The target is Cys-tRNA(Pro)/Cys-tRNA(Cys) deacylase from Acidimicrobiales.

Target sequence: MTPAIRIAEAAEITIGIHHYEHDPSNQQYGLEAAEALGVPVDSVFKTLVIDLGDSHENHSAIAVIPVSKTLNLKAAAMALGRKNATMTQPKKAERITGYVRGGISPLGTRTALDTVIDLSSSKIGRLYCSGGKRGLDISIELEDLLQLTNAKLAPIAK

Starting nanobody, numbered sequentially along the chain: DVQLVESGGGLVQPGGSLRLSCAASGRTSSIKVMGWFRQAPGKEREFVVAISGHIIFEDAVSLEGRFTISRDNAKNTVYLQINSLRPEDTAVYYCASGTDEDVLLYRLEDGFDYWGQGTLVTVSS

The two are predicted to dock like this:
């Protein structure tokens, strides 16, 4: 079990596990998942790690947005009470989360991270996101994801 | 050992529903995952859905929302509810159980050690 799956099971929250055949040469992980699973692309979310740029401390956070969209870094920072944000370097993101790139789940990260989820998720009943491995997605109800992450909802995708 | 007995198959009309049951006996405390496969005439056996605790293992078949797995732990029984039946759902449906749900994260078919005899579902055309 991945850390993401273990946390959901420990909380007695029902999740779906969805396998798809991952092409190792394909770097568009979220779009690959949406196509392979045959689900609406707007219901598939990617997990991005960001650094919040307060002048004297590194603070990393998670932003969860639709795979078809890009992150509005300023909006994500504001939602988390900070002035600016930058994308976390891949090796740092892997170290902080304990996951590999393309398989980063918003659940079960090695270090507890503040999380913001794009507001578009509120129109979706069941979200698809990484299960903690490439070629593995989970599906989960938004309310359950919010419970497990203590995430904020904000319009952070563009 | 684990013994698995399916029931509930039969002949149904298109658009109908069936509920299949799979009762487990023997060394049931070793069971970590139970699931359903199906094999249509002339085709390879394919995974339908499985359950372990609160975790539901799905693929494209179950994503149509027509196939729902549930369990009754007190009876060591799992159920497969099949709704809106179509002629292409005609198959022998097999129950399977396994002792290590982590294998299902890699290879769905390798996660199952014990198999039932199958129950035939026929959807008239």
């Amino acid at each position: 079990m991945t850390p993401a799956i273990r946390i959901a099971e420990a909380a007695e929250i029902t999740i779906g596990i969805h396998h798809y055949e991952h092409d190792p040469s394909n770097q568009q992980y979220g779009l690959e998942a949406a196509e392979a699973l045959g689900v609406p692309v707007d219901s598939v979310f990617k997990t991005l790690v960001i650094d919040l740029g307060d002048s004297h401390e590194n603070h990393s956070a998670i932003a969860v947005i639709p795979v078809s969209k890009t992150l509005n870094l300023k909006a994500a920072a504001m939602a988390l009470g900070r002035k600016n944000a930058t994308m976390t370097q891949p090796k740092k993101a892997e170290r902080i989360t304990g996951y590999v790139r393309g398989g980063i789940s918003p659940l079960g990260t090695r270090t507890a991270l503040d999380t913001v989820i794009d507001l578009s998720s509120s129109k979706i009943g069941r979200l698809y996101c990484s299960g903690g491995k490439r070629g593995l997605d989970i599906s989960i109800e938004l309310e359950d994801l919010l419970q497990l992450t203590n995430a904020k909802l904000a319009p952070i995708a563009k | 050992d684990v013994q698995l007995v399916e029931s509930g198959g039969g002949l149904v009309q298109p658009g109908g529903s069936l509920r299949l049951s799979c009762a487990a006996s023997g060394r049931t405390s070793s069971i970590k995952v139970m699931g359903w496969f199906r094999q249509a005439p002339g085709k390879e056996r394919e995974f339908v859905v499985a359950i372990s605790g609160h975790i539901i293992f799905e693929d494209a078949v179950s994503l149509e929302g027509r196939f729902t797995i549930s369990r009754d732990n007190a009876k060591n029984t799992v159920y497969l509810q099949i709704n809106s039946l179509r002629p292409e759902d005609t198959a022998v449906y097999y129950c399977a159980s396994g002792t290590d749900e982590d294998v299902l994260l890699y290879r769905l078919e390798d996660g199952f050690d014990y198999w039932g005899q199958g129950t035939l579902v026929t959807v008239s055309s």

Every structure and binding outcome here is computed rather than measured.

## Round 1: Leu104

The binder's Leu104, in CDR3, hydrogen-bonds through its backbone to target His19. What does p.Leu104Ile do to affinity?

Prediction: Nothing meaningful. Ile104 keeps the bond, plausibly because it needs no particular side chain, and binder Leu105 picks up target Ile5. The starting design remains the template, the best so far, on which each new swap is made.

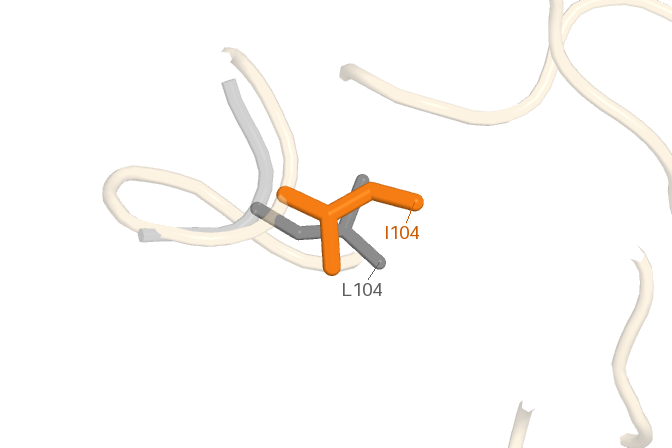
The p.Leu104Ile swap, old side chain gray and new orange, with no target residue (blue in other close-ups) near enough to draw. The close-ups each come from a single predicted structure, whose polar contacts are dashed; the text follows the consensus of the predictions, so the two can differ.

## Round 2: Gly53, Glu58, Asp102

Binder Gly53 grazes target Glu9, Glu58 pairs backbones with target Ile17 and rests against His18, and Asp102 touches and hydrogen-bonds to target Met1. Does p.Gly53Val/p.Glu58Pro/p.Asp102Asn enhance binding?

Prediction: No, it greatly reduces binding, and no reliable pose emerges. Proline lacks a backbone NH and could break the pairing, though the swaps are not tested separately.

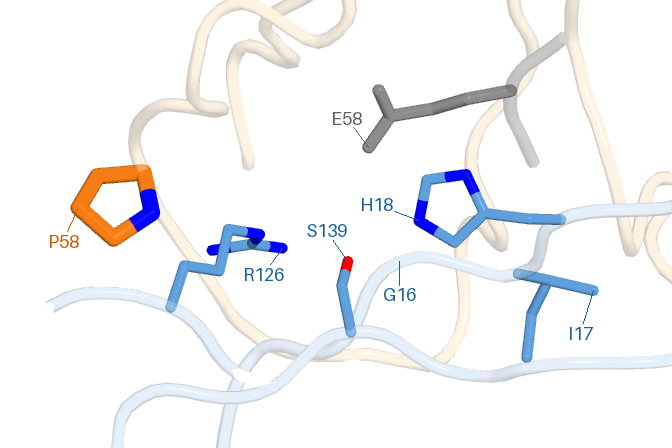
The p.Glu58Pro swap, overlaid on the earlier pose, with target Gly16, Ile17 and His18.

## Round 3: Leu105

Binder Leu105 sits against target Met1 and Leu136. What would you expect p.Leu105Phe to do to binding strength?

Prediction: Probably weaken it. The binder's placement becomes uncertain; perhaps the larger ring fits poorly among this template's side chains.

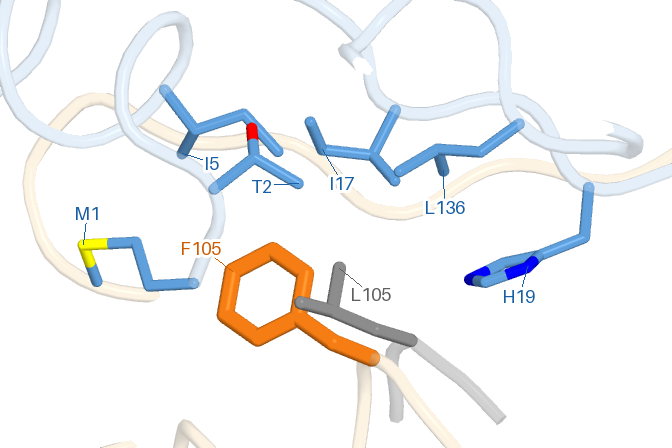
The p.Leu105Phe swap with target Met1, Ile5, Ile17 and Leu136.

## Round 4: Leu104

Return to binder Leu104 and its backbone bond to target His19. Would p.Leu104Glu hurt the binder's grip?

Prediction: Yes, it would weaken binding, leaving no dependable pose. Since isoleucine is tolerated, the loop may prefer an uncharged, aliphatic residue here.

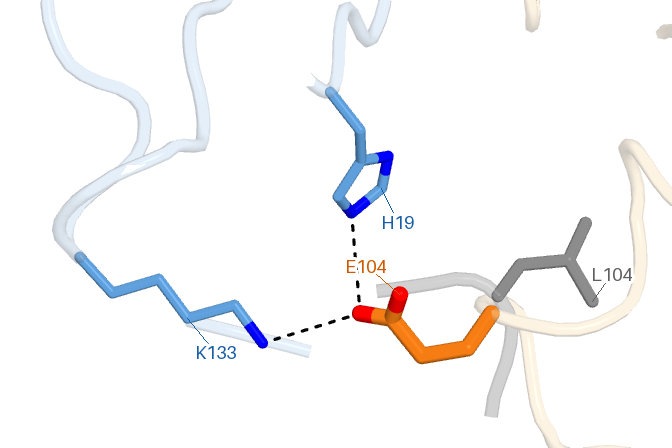
The p.Leu104Glu swap with target His19 and Lys133.

## Round 5: Ile56

In CDR2, binder Ile56 touches target Thr14 and pairs backbones with Ile15 and Ile17, as neighboring strands do. What does p.Ile56Tyr do to affinity?

Prediction: Lowers it sharply, with no trustworthy pose. A bulky ring may keep the two backbones apart.

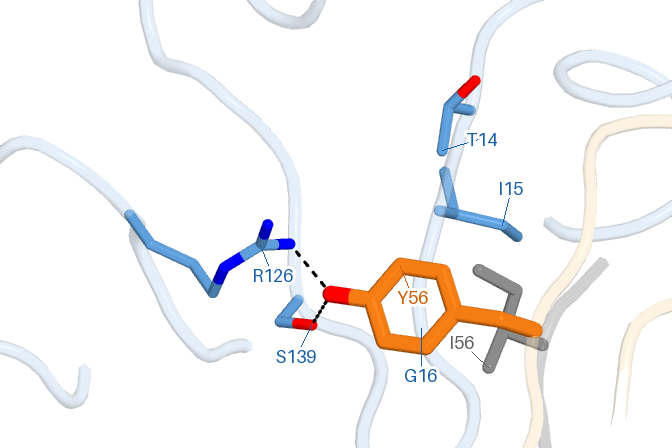
The p.Ile56Tyr swap with target Thr14, Ile15 and Gly16.

## Round 6: Tyr106

Binder Tyr106, in CDR3, only brushes target His19 and Lys133. Does p.Tyr106Glu enhance binding?

Prediction: Yes, it does. Glu106 touches the same pair just as lightly, while binder Leu105 gains target Ile5. A negative charge near the target's lysine is a plausible benefit. This variant becomes the template.

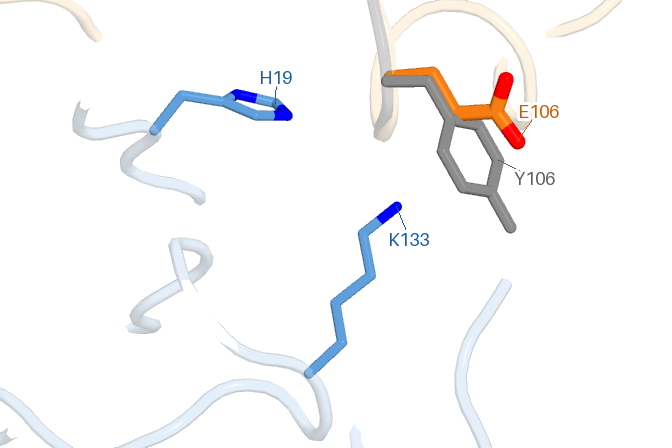
The p.Tyr106Glu swap with target His19 and Lys133.

## Round 7: Ser52, Leu104, Leu105

Binder Ser52 skims target Glu9. Binder Leu104 and Leu105 make backbone bonds to target His19, and Leu105 also contacts target Met1, Ile5 and Leu136. What would you expect from p.Ser52Pro/p.Leu104Lys/p.Leu105Phe?

Prediction: Probably much weaker binding, without a settled pose. Proline might distort CDR2, or lysine might repel target Lys133, but neither effect is isolated.

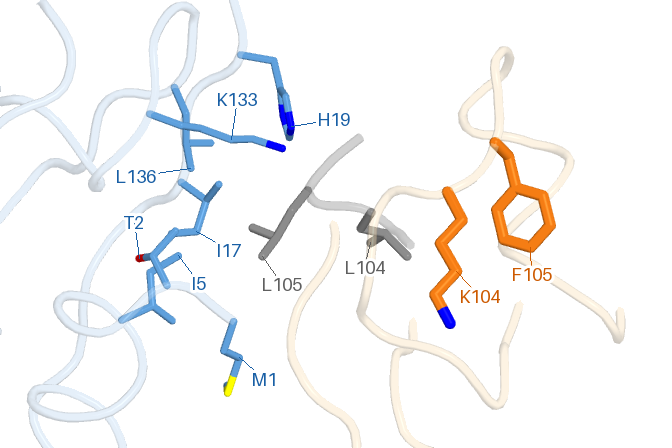
The p.Leu104Lys/p.Leu105Phe swaps, overlaid on the earlier pose, with target Met1, Ile5, His19 and Lys133.

## Round 8: Ile55, Asp102, Leu104

Binder Ile55 nestles among target Ile5, Glu9, Ile15 and Ile17. Binder Asp102 hydrogen-bonds to target Met1, and Leu104 to target His19. Would p.Ile55Arg/p.Asp102Val/p.Leu104Tyr hurt the grip?

Prediction: Yes, severely, and the binder cannot be placed reliably. Burying arginine among isoleucines is a likely cost, though all three swaps may contribute.

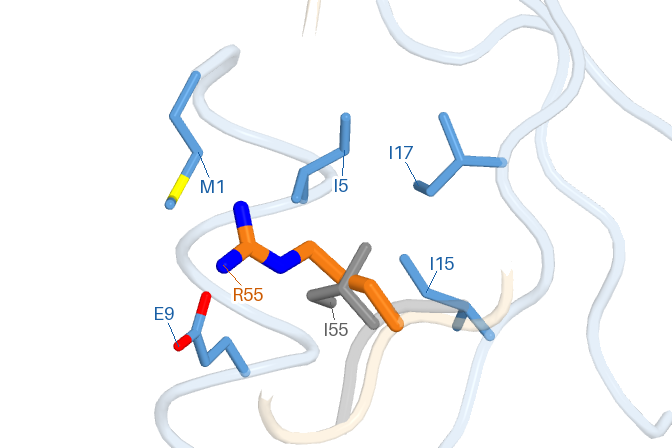
The p.Ile55Arg swap with target Ile5, Glu9, Ile15 and Ile17.

## Round 9: Ser52

Binder Ser52, in CDR2, scarcely reaches target Glu9. What does p.Ser52Leu do to affinity?

Prediction: Lowers it. Leu52 only grazes target Met1 and Glu9, while binder Asp102 loses its packing against target Met1, and Leu105 loses target Leu136. The added bulk may nudge this template's CDR3 aside.

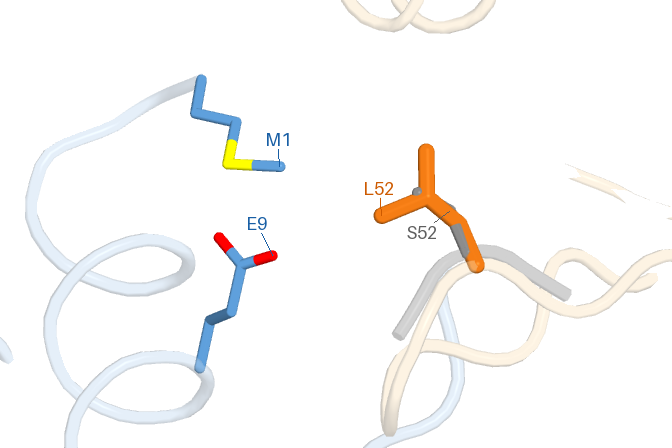
The p.Ser52Leu swap with target Met1 and Glu9.

## Round 10: His54, Ile55, Leu105

Binder His54 touches target Glu12 and makes backbone bonds to Glu9 and Ile15. Binder Ile55 contacts target Ile5, Glu9, Ile15 and Ile17, while binder Leu105 meets target Met1, Ile5 and Leu136 and bonds to His19. Does p.His54Arg/p.Ile55Leu/p.Leu105Phe enhance binding?

Prediction: Yes, greatly, and this becomes the template. Arg54 lies along target Glu12, Ile13 and Thr14, bonding to the Glu12 backbone and still pairing with Ile15. Leu55 keeps the three target isoleucines. Phe105 covers target Met1, Ile5 and Ile17, its backbone bonding to Lys133.

Elsewhere, binder Glu58 gains a backbone bond to target His18, and Leu63 meets target Leu37. Against that, binder Ile56 loses target Thr14, Asp102 releases target Met1, and Glu101 approaches the like-charged target Glu9.

Phe105 alone lowers predicted binding in round 3, so its value seems to depend on its neighbors. It and Leu55 may fill the hydrophobic patch together, but no single swap can take the credit.

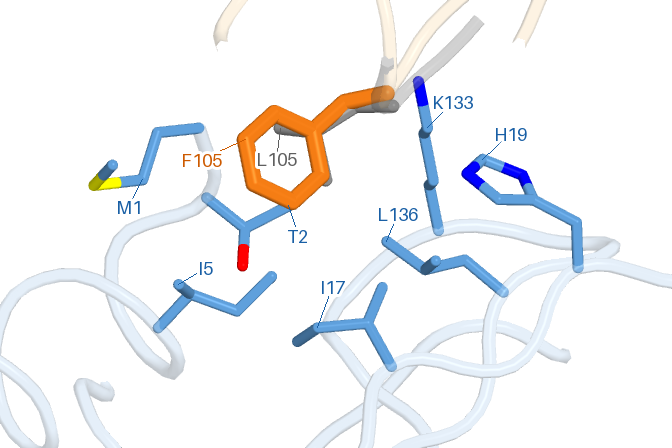
The p.Leu105Phe swap with target Met1, Ile5, Ile17 and Lys133.

## Round 11: Phe57

Binder Phe57, in CDR2, leans on target Ile17. What would you expect p.Phe57Leu to do, if anything?

Prediction: Probably weaken binding. Leu57 still reaches Ile17 and binder Leu55 adds target Glu9, but the template's salt bridge from Glu106 to target Lys133 disappears. The ring may help position CDR3.

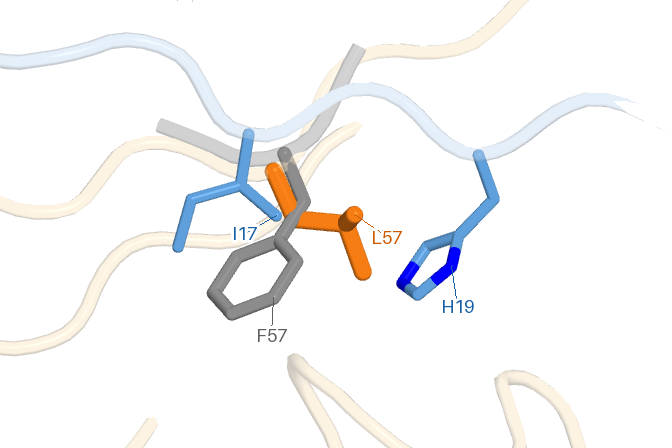
The p.Phe57Leu swap with target Ile17 and His19.

## Round 12: Arg54, Ile56, Phe105

Binder Arg54 spans target Glu12 to Ile15, Ile56 pairs with the target strand, and Phe105 covers target Met1, Ile5 and Ile17. Would p.Arg54Lys/p.Ile56Val/p.Phe105Arg hurt the grip?

Prediction: Yes, badly, with no convincing pose left. Charge on the hydrophobic patch is the natural suspect, although the two conservative swaps are not cleared.

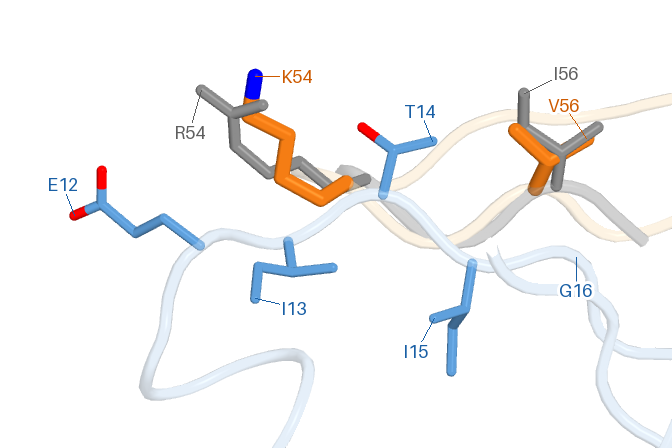
The p.Arg54Lys/p.Ile56Val swaps with target Glu12 through Gly16.

## Round 13: Ser52

Binder Ser52 now has no consistent target contact. What does p.Ser52Leu do to affinity in this template?

Prediction: Raises it, and the swap is carried forward. Leu52 makes no lasting contact either, and binder Glu101 loses target Met1, so the contacts do not explain the gain. Compare round 9: the same swap can have opposite effects in different backgrounds.

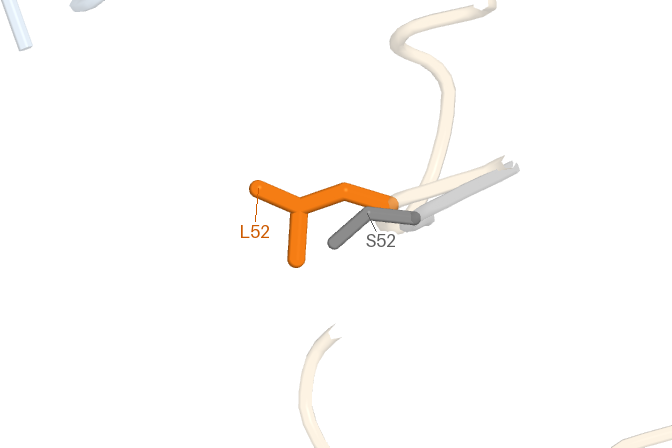
The p.Ser52Leu swap, with no target residue near enough to draw.

## Round 14: Ile56

Binder Ile56 now engages the target only through backbone bonds to Ile15 and Ile17. Does p.Ile56Gly enhance binding?

Prediction: No, binding falls steeply and the pose becomes unreliable. Beta-branched isoleucine may hold the strand in shape in a way neither glycine nor tyrosine does.

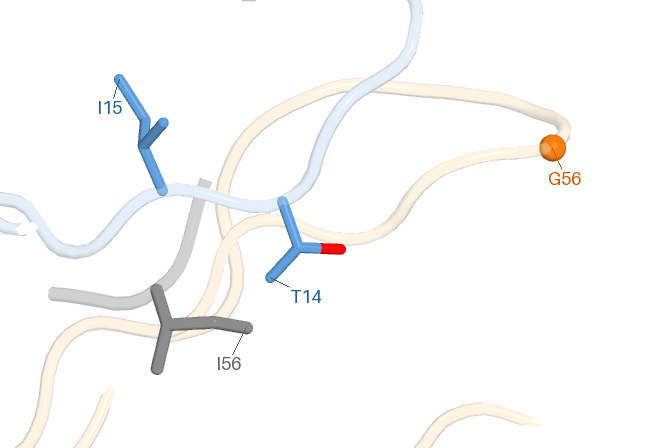
The p.Ile56Gly swap, overlaid on the earlier pose, with target Thr14 and Ile15.

## Round 15: Leu55, Asp102, Leu108

Binder Leu55 sits on target Ile5, Ile15 and Ile17, while binder Asp102 and Leu108 graze target Met1 and His19, respectively. What would you expect from p.Leu55Glu/p.Asp102Tyr/p.Leu108Val?

Prediction: Probably far weaker binding, with no clear placement. As in round 8, burying a charge at position 55 may be costly, but other swaps again accompany it.

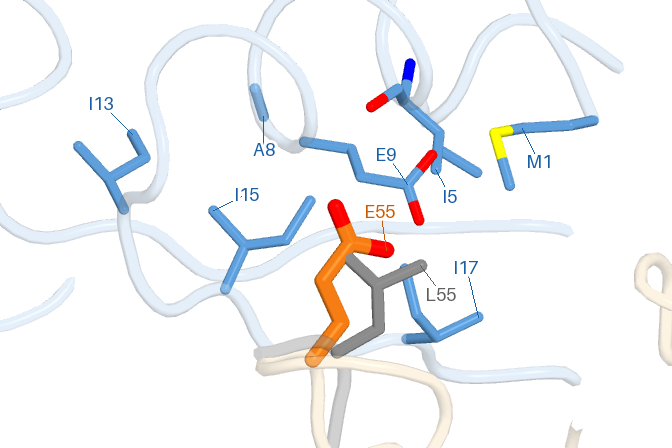
The p.Leu55Glu swap, overlaid on the earlier pose, with target Ile5, Ile15 and Ile17.

## Round 16: Leu55

Binder Leu55 touches those same three target isoleucines. Would restoring the original residue, p.Leu55Ile, hurt the grip?

Prediction: Yes, greatly. Ile55 keeps target Ile15 and Ile17 but loses Ile5. Leucine branches farther from the backbone, which may suit the space in this template better.

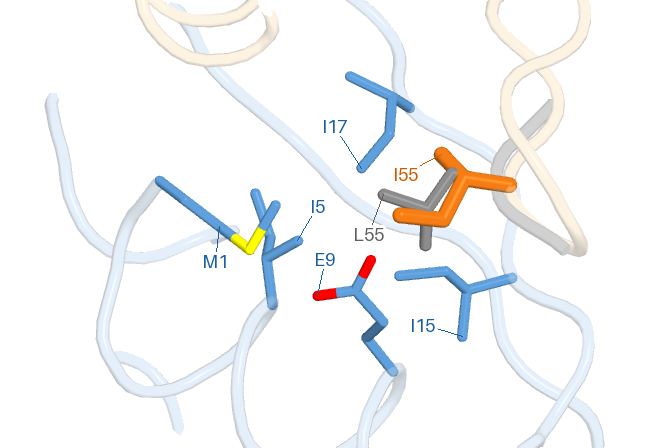
The p.Leu55Ile swap with target Ile5, Ile15 and Ile17.

## Round 17: Leu108

Binder Leu108, in CDR3, makes only glancing contact with target His19. What does p.Leu108Ile do to affinity?

Prediction: Affinity holds steady, and the template stays. Ile108 is equally peripheral, which probably explains the tolerance.

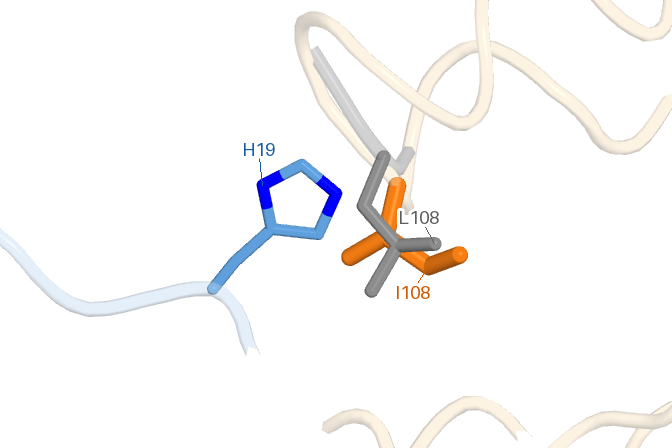
The p.Leu108Ile swap with target His19.

## Round 18: Leu108

Binder Leu108 still just brushes target His19. Does p.Leu108Pro enhance binding?

Prediction: No, it reduces binding, even though Pro108 presses against His19 and binder Phe105 gains a backbone bond to that histidine. Proline may strain the loop by more than these contacts repay.

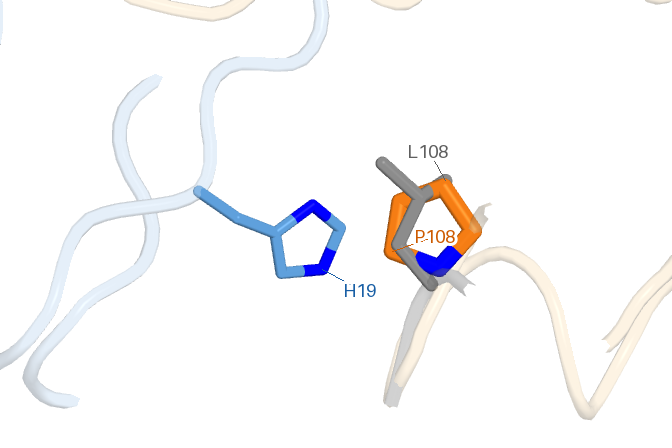
The p.Leu108Pro swap with target His19.

## What this target wants

The best design is the round 13 variant, p.Ser52Leu/p.His54Arg/p.Ile55Leu/p.Leu105Phe/p.Tyr106Glu. It has a confidently modelled interface and is predicted to bind far better than the start.

Final sequence: DVQLVESGGGLVQPGGSLRLSCAASGRTSSIKVMGWFRQAPGKEREFVVAILGRLIFEDAVSLEGRFTISRDNAKNTVYLQINSLRPEDTAVYYCASGTDEDVLFERLEDGFDYWGQGTLVTVSS

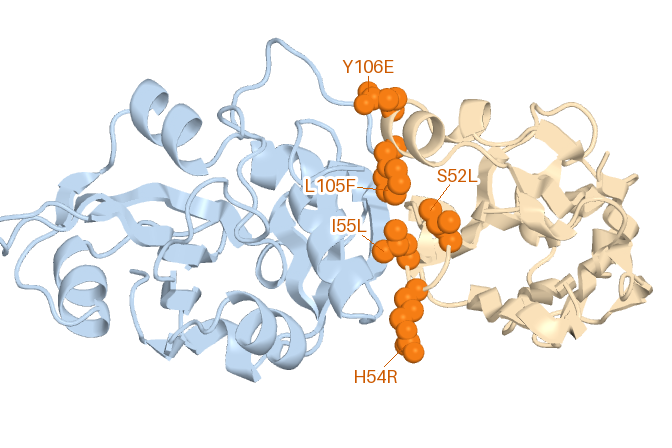
The final complex, target pale blue and binder pale orange, with side chains that differ from the start as orange spheres.

The predictions favor a CDR2 that pairs backbones with target Ile15 and Ile17 through binder positions 54, 56 and 58, with isoleucine at 56 and phenylalanine at 57. They favor leucine at binder position 55 on the target's Ile5, Ile15 and Ile17 patch, and glutamate at 106, which ends up salt-bridged to target Lys133. Binder Arg54 and Phe105 belong to the best combination without showing a benefit alone, and Leu52 helps only in the later background. The binder's framework adds Ala60 and Leu63 against target Leu37, though neither is varied.

The predictions disfavor glycine or tyrosine at binder position 56, glutamate at 104 and proline at 108. Combined swaps also argue, less certainly, against charge at 55 or 105 and proline in CDR2.